Q: The target is ribosomal protein L25 from Clostridium: MKNLDIQKRKGACHHEAKKIRREGKVPGVFYGNNIKSFNFEVGELELNDCISNGGRNAIVNVSMEGENHKAIIKEIQRDPINRRVIHVDLEDIDNKKEVTANIPVKFVGRENLAKSGAVLQREKDTVKVRGAAESLPRSLEVDVSKARRREVIKVANLEVASELTVLDEAQTLLGSIKFEKKLAKGSNEI

The starting binder is a 63-residue minibinder: GEEELFEKVLERFREKYPDMPDMENIANILRLKLDLYFSDGEEPSVEAMMRFLEDYAKRVYGQ

Where do they meet?

A: The binder's second and third helices lie across the target's strands and nearby loops. Binder Leu32 and Leu36 flank target Val29, while binder Ile29, Phe52 and Tyr56 gather around target Tyr31. Binder Lys33, Asp40 and Arg59 form salt bridges with target Asp89, Arg21 and Glu91, respectively. All structures and outcomes here come from computation, not measurement.

Q: The first trial changes binder glutamate 42 to glutamine. What happens?

A: Predicted affinity increases. This loop residue only grazes target Gln77 as glutamate, and as glutamine it also brushes Ile86 and His87. Removing the charge may suit this edge of the site, though such light contacts explain little. Gln42 is carried forward.

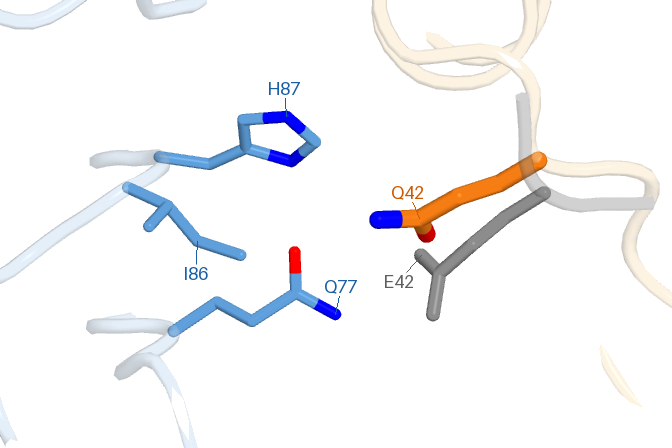
Glutamate 42 to glutamine near target Gln77, Ile86 and His87, with the old side chain gray, the new one orange and target residues blue. Each close-up shows one of several predicted models, with close polar atoms joined by dashes; the description keeps to bonds found in a majority of the models.

Q: What about asparagine 28 to glutamate, in the second helix?

A: Predicted affinity decreases sharply. Asn28 lightly touches target Lys36 and Ser37, whereas glutamate rests against Lys36 without forming a salt bridge. The contacts do not account for so large a loss.

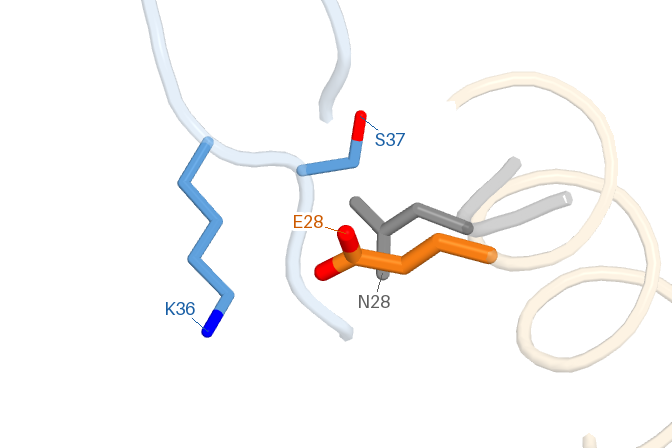
Asparagine 28 to glutamate, with target Lys36 and Ser37.

Q: And arginine 59 to tryptophan, in the third helix?

A: The mutation is predicted to be very damaging. Arg59 pairs with target Glu91, despite lying against the similarly charged Lys74. Tryptophan cannot make that salt bridge, and the variant has no reliable modelled placement.

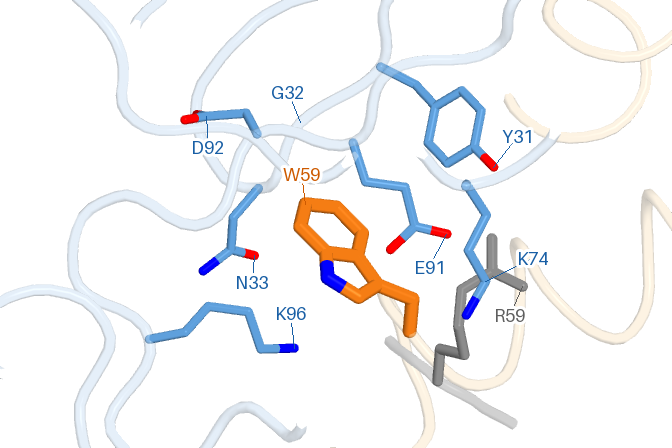
Arginine 59 to tryptophan, with target residues including Lys74 and Glu91.

Q: How does lysine 33 to arginine fare?

A: Predicted affinity falls steeply. In the best design so far, this second-helix lysine bridges to target Glu75 and Asp89. Arginine keeps the charge, yet the binding mode becomes uncertain, so its broader, flatter tip may fit poorly between those acids.

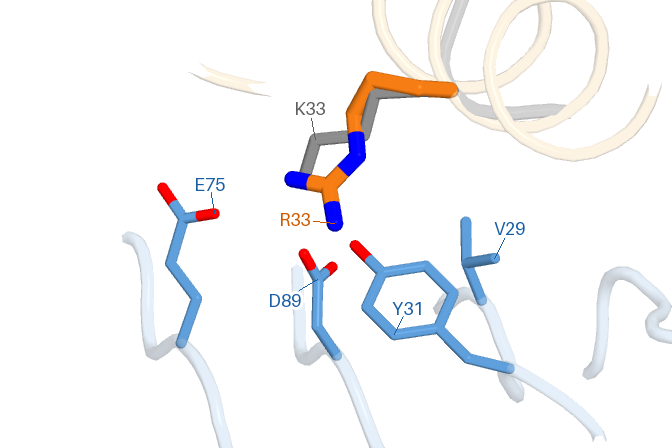
Lysine 33 to arginine, overlaid on the earlier design's pose, with target Val29, Tyr31, Glu75 and Asp89.

Q: What does arginine 59 to phenylalanine do?

A: It causes a large decrease in predicted affinity. The ring contacts target Gly32, Glu91, Asp92 and Lys96, with a backbone hydrogen bond to Lys96, and binder Leu36 and Tyr37 gain contacts. However, the salt bridge to Glu91 disappears, as does binder Lys33's bridge to Glu75. The new packing apparently cannot compensate.

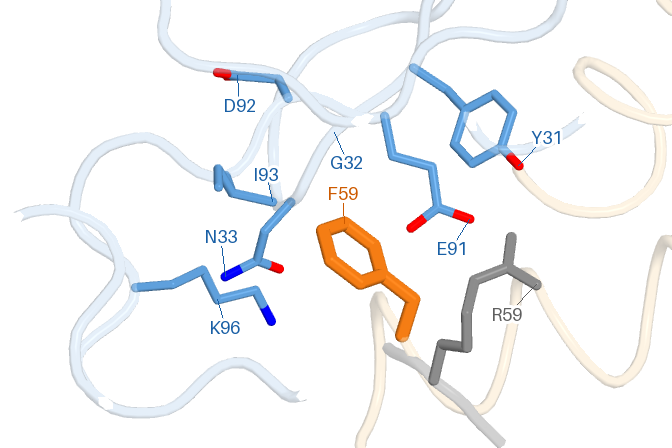
Arginine 59 to phenylalanine, with target residues including Gly32, Glu91, Asp92 and Lys96.

Q: And phenylalanine 52 to serine?

A: This is predicted to be severely damaging. Phe52 reaches from the third helix to target Tyr31. Small, polar serine probably leaves a gap beside that ring, and no dependable complex emerges.

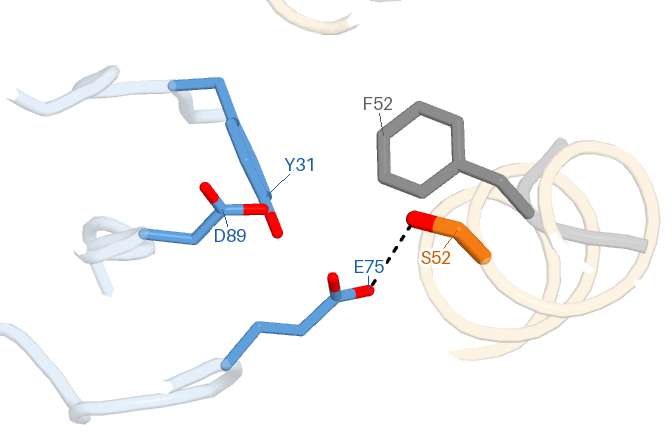
Phenylalanine 52 to serine, with target Tyr31, Glu75 and Asp89.

Q: What about leucine 32 to isoleucine?

A: Predicted affinity drops greatly. Leu32 nestles against target Val29, Ser37 and Phe38, while the isoleucine variant cannot be placed with confidence. The two are equal in size, but isoleucine branches nearer the backbone, which may spoil the fit or the helix.

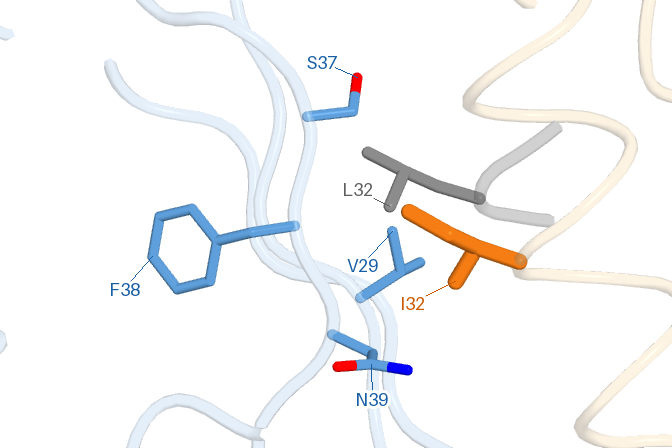
Leucine 32 to isoleucine, with target Val29, Ser37, Phe38 and Asn39.

Q: One helical turn along, what comes of leucine 36 to tyrosine?

A: A large loss of affinity is predicted. Leu36 covers target Pro27, Gly28, Val29 and His87. With the bulkier tyrosine, this design has no convincing docked arrangement, so there are no new contacts to interpret.

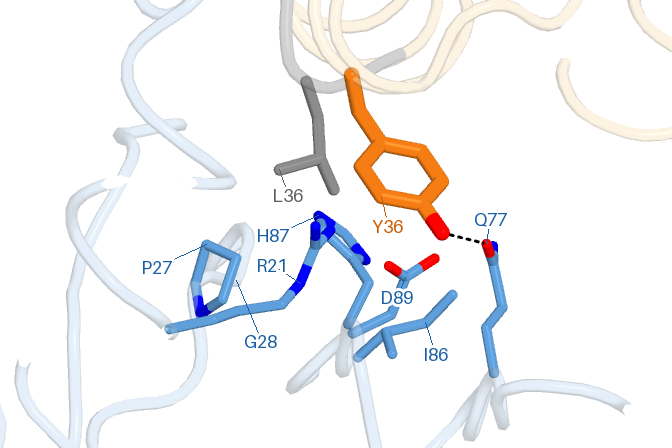
Leucine 36 to tyrosine, with target residues including Pro27, Gly28 and His87.

Q: And leucine 36 to methionine?

A: Predicted affinity decreases. Of leucine's partners, methionine keeps only target His87, and binder Asp40 loses its contact with target Ala17. Binder Lys33 presses closer to target Asp89 and binder Tyr56 gains a hydrogen bond to the backbone of target Gly32, but these seem not to make up for the uncovered patch.

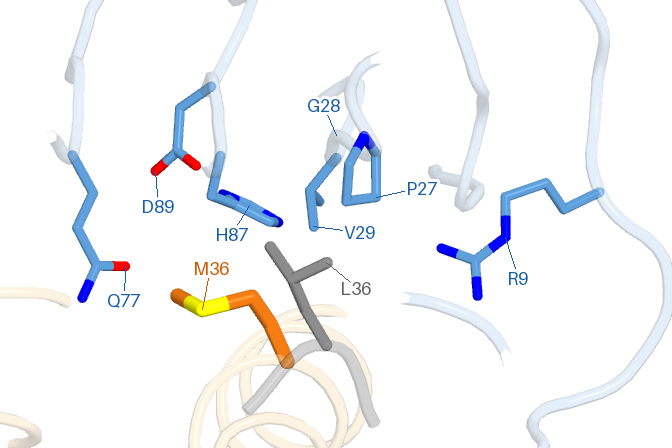
Leucine 36 to methionine, with target residues including Pro27, Gly28, Val29 and His87.

Q: What happens with valine 60 to asparagine, near the end of the third helix?

A: The mutation is predicted to be strongly advantageous. Valine has no lasting target contact. Asparagine lies against target Asn33 and hydrogen bonds to Glu91 and Lys96, which suits an amide that can both donate and accept. Elsewhere, binder Asn25 bonds to the backbone of target Gly32, and binder Lys33 and Tyr37 settle against target Asp89 and His87. The best design so far now carries Gln42 and Asn60.

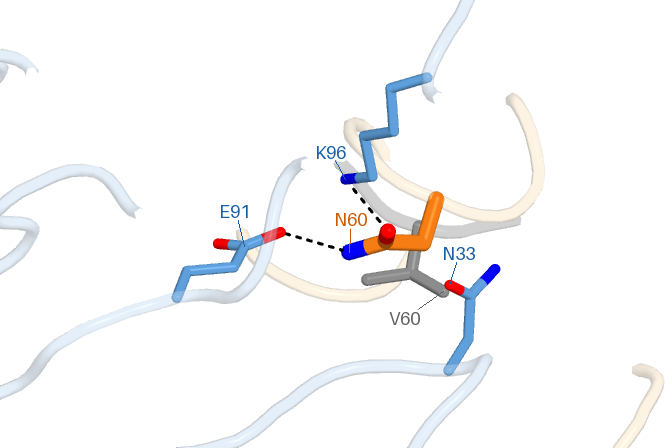
Valine 60 to asparagine, with target Asn33, Glu91 and Lys96.

Q: On that design, what does tyrosine 56 to lysine do?

A: Predicted affinity plunges. Tyr56 sits against target Tyr31, Gly32 and Glu91 and hydrogen bonds to the backbone of Gly32 and Asn33. Flexible lysine probably cannot combine those roles, and the complex is no longer reliably modelled.

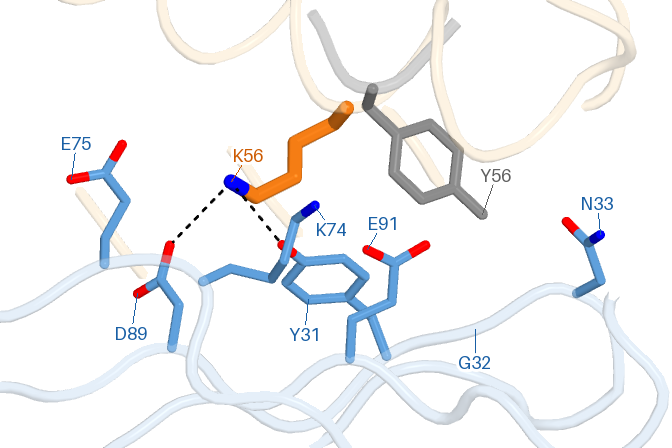
Tyrosine 56 to lysine, with target residues including Tyr31, Gly32, Asn33 and Glu91.

Q: How about arginine 59 to histidine?

A: It is predicted to be damaging. The shorter, mostly neutral histidine only skims target Lys74 and gives up the Glu91 salt bridge, while binder Tyr61 leaves target Asn33. The gains appear insufficient: binder Asp55 pairs with target Lys74, and binder Leu32 and Ser39 make backbone hydrogen bonds with target Asn39 and Ala17.

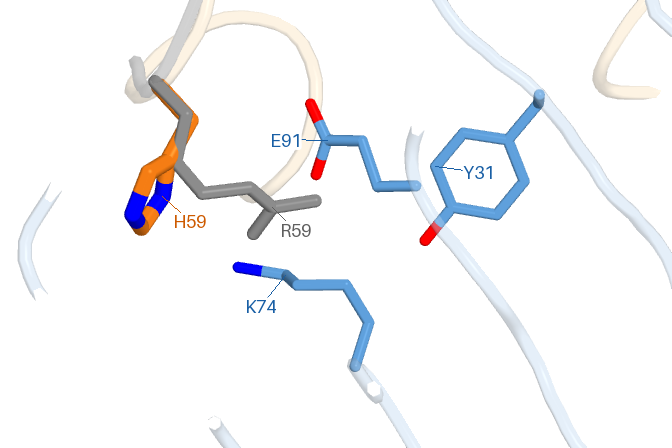
Arginine 59 to histidine, with target Tyr31, Lys74 and Glu91.

Q: What about arginine 59 to tryptophan again, now alongside Asn60?

A: Predicted affinity decreases, by less than before. Tryptophan now lies against target Ile72, Glu91 and Val99 and hydrogen bonds to Glu91, and the same new Leu32 and Ser39 backbone bonds appear. Asn60 may hold the binder in place. Every replacement tried at 59 loses the salt bridge, suggesting that the charge pair matters.

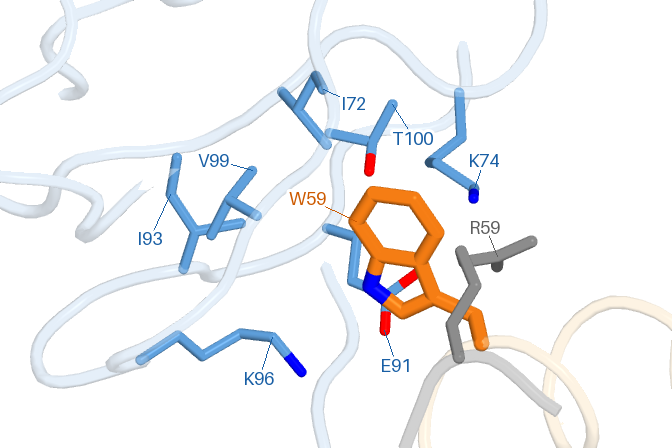
Arginine 59 to tryptophan, with target residues including Ile72, Lys74, Glu91 and Val99.

Q: And lysine 33 to histidine?

A: This is predicted to be highly damaging, leaving no trustworthy placement. Histidine lacks the reach and steady charge that lysine brings to target Glu75 and Asp89. Together with the arginine result, this suggests that both shape and charge count here.

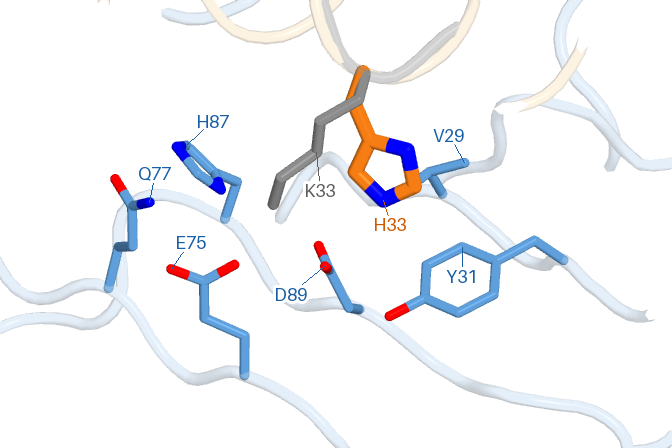
Lysine 33 to histidine, overlaid on the earlier design's pose, with target residues including Glu75 and Asp89.

Q: What follows from aspartate 22 to asparagine, in a binder loop?

A: Predicted affinity goes down. Asp22 just brushes target Asn33, and asparagine makes no persistent contact, although binder Tyr61 gains a hydrogen bond to that target residue. These small shifts leave the loss unexplained.

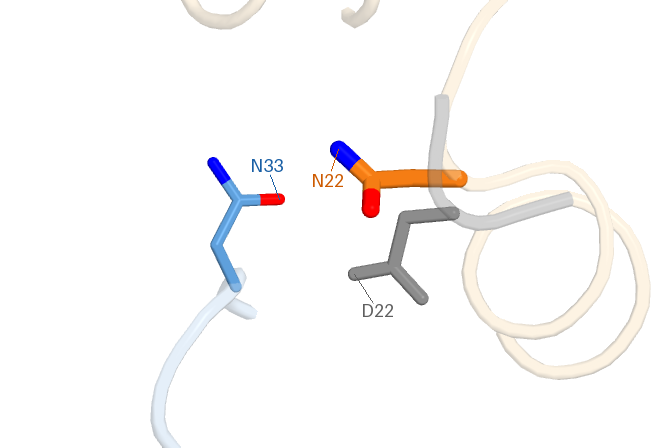
Aspartate 22 to asparagine, with target Asn33.

Q: And asparagine 28 to serine?

A: The mutation is predicted to be tolerated, with affinity about unchanged. Asn28 has only a glancing contact with target Ser37, so little is lost when serine falls out of reach. Glutamate's penalty may therefore reflect its own charge or length. Asn28 stays.

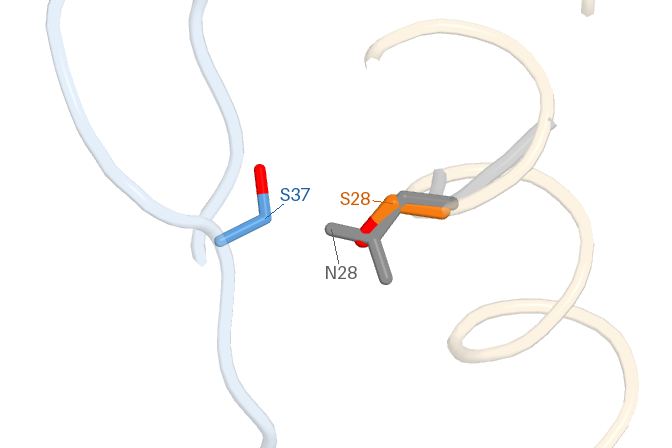
Asparagine 28 to serine, with target Ser37.

Q: What does tyrosine 56 to glutamate do?

A: Predicted affinity decreases drastically, and the binder's position becomes uncertain. Glutamate removes the ring from beside target Tyr31 and the hydroxyl from beside the Gly32 and Asn33 backbone. Since either charge fares badly, losing tyrosine itself is the likely cause.

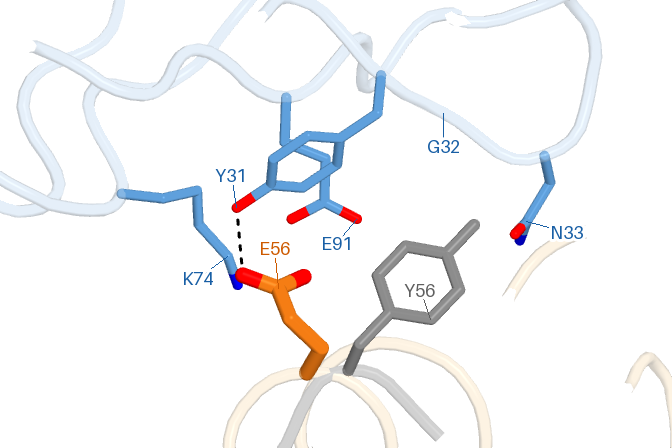
Tyrosine 56 to glutamate, with target Tyr31, Gly32, Asn33, Lys74 and Glu91.

Q: And leucine 36 to tyrosine, with Asn60 present?

A: Here it is predicted to be tolerated, with no clear change. Tyrosine keeps target Pro27 and His87, trades Gly28 and Val29 for Ala17, and hydrogen bonds to Arg21, while binder Tyr37 loses its His87 contact. Only Asn60 distinguishes this from the earlier tyrosine variant, so a firmer hold elsewhere may let the ring be accommodated. Leu36 is retained.

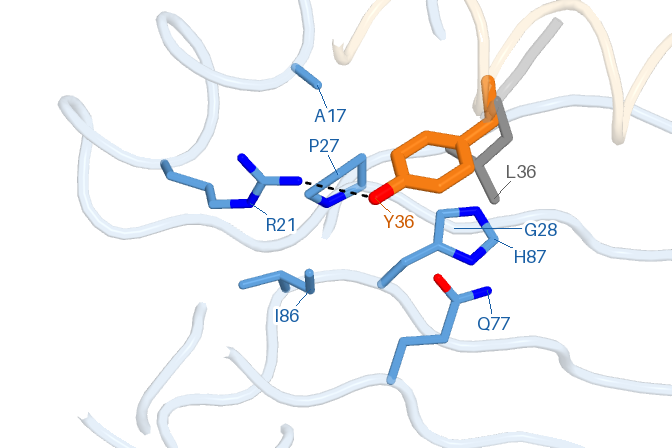
Leucine 36 to tyrosine, with target residues including Ala17, Arg21, Pro27 and His87.

Q: Which design is best overall?

A: It combines glutamate 42 to glutamine with valine 60 to asparagine. Its interface is confidently modelled, and its predicted affinity is far above the starting binder's.

Its sequence is: GEEELFEKVLERFREKYPDMPDMENIANILRLKLDLYFSDGQEPSVEAMMRFLEDYAKRNYGQ

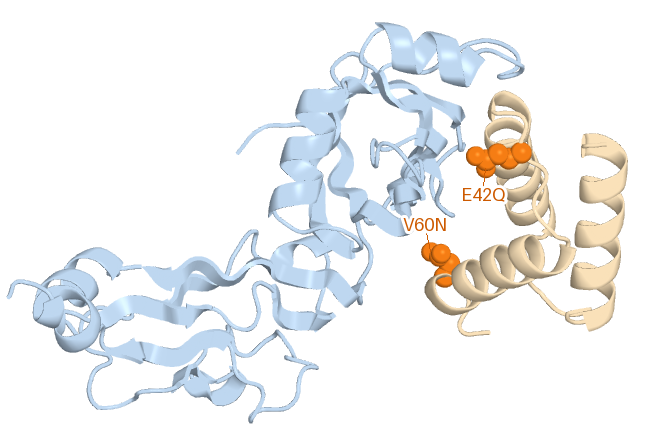
The final complex, with the target pale blue, the binder pale orange and the changed side chains as orange spheres.

Q: What does this target want from a binder?

A: The predictions favor a closely fitted nonpolar center. That means binder Leu32 against target Val29 and Phe38, Leu36 over target Pro27 to Val29, and aromatic rings at binder 52 and 56 around target Tyr31, with Tyr56 also bonding to the adjoining backbone.

Around that center, they favor well-placed polar partners: binder Lys33 for target Glu75 and Asp89, Arg59 for target Glu91, and Asn60 for target Glu91 and Lys96. Neutral glutamine is preferred to glutamate at binder 42. Binder Asp40 also pairs with target Arg21, though no trial tests it.

They disfavor shrinking Phe52, placing a charge at 56, putting a ring at 59, and introducing glutamate at 28 or methionine at 36. Even conservative swaps at 22, 32 and 33 lower predicted affinity. Serine at 28 is tolerated, as is tyrosine at 36 once Asn60 is present, but neither brings a predicted gain.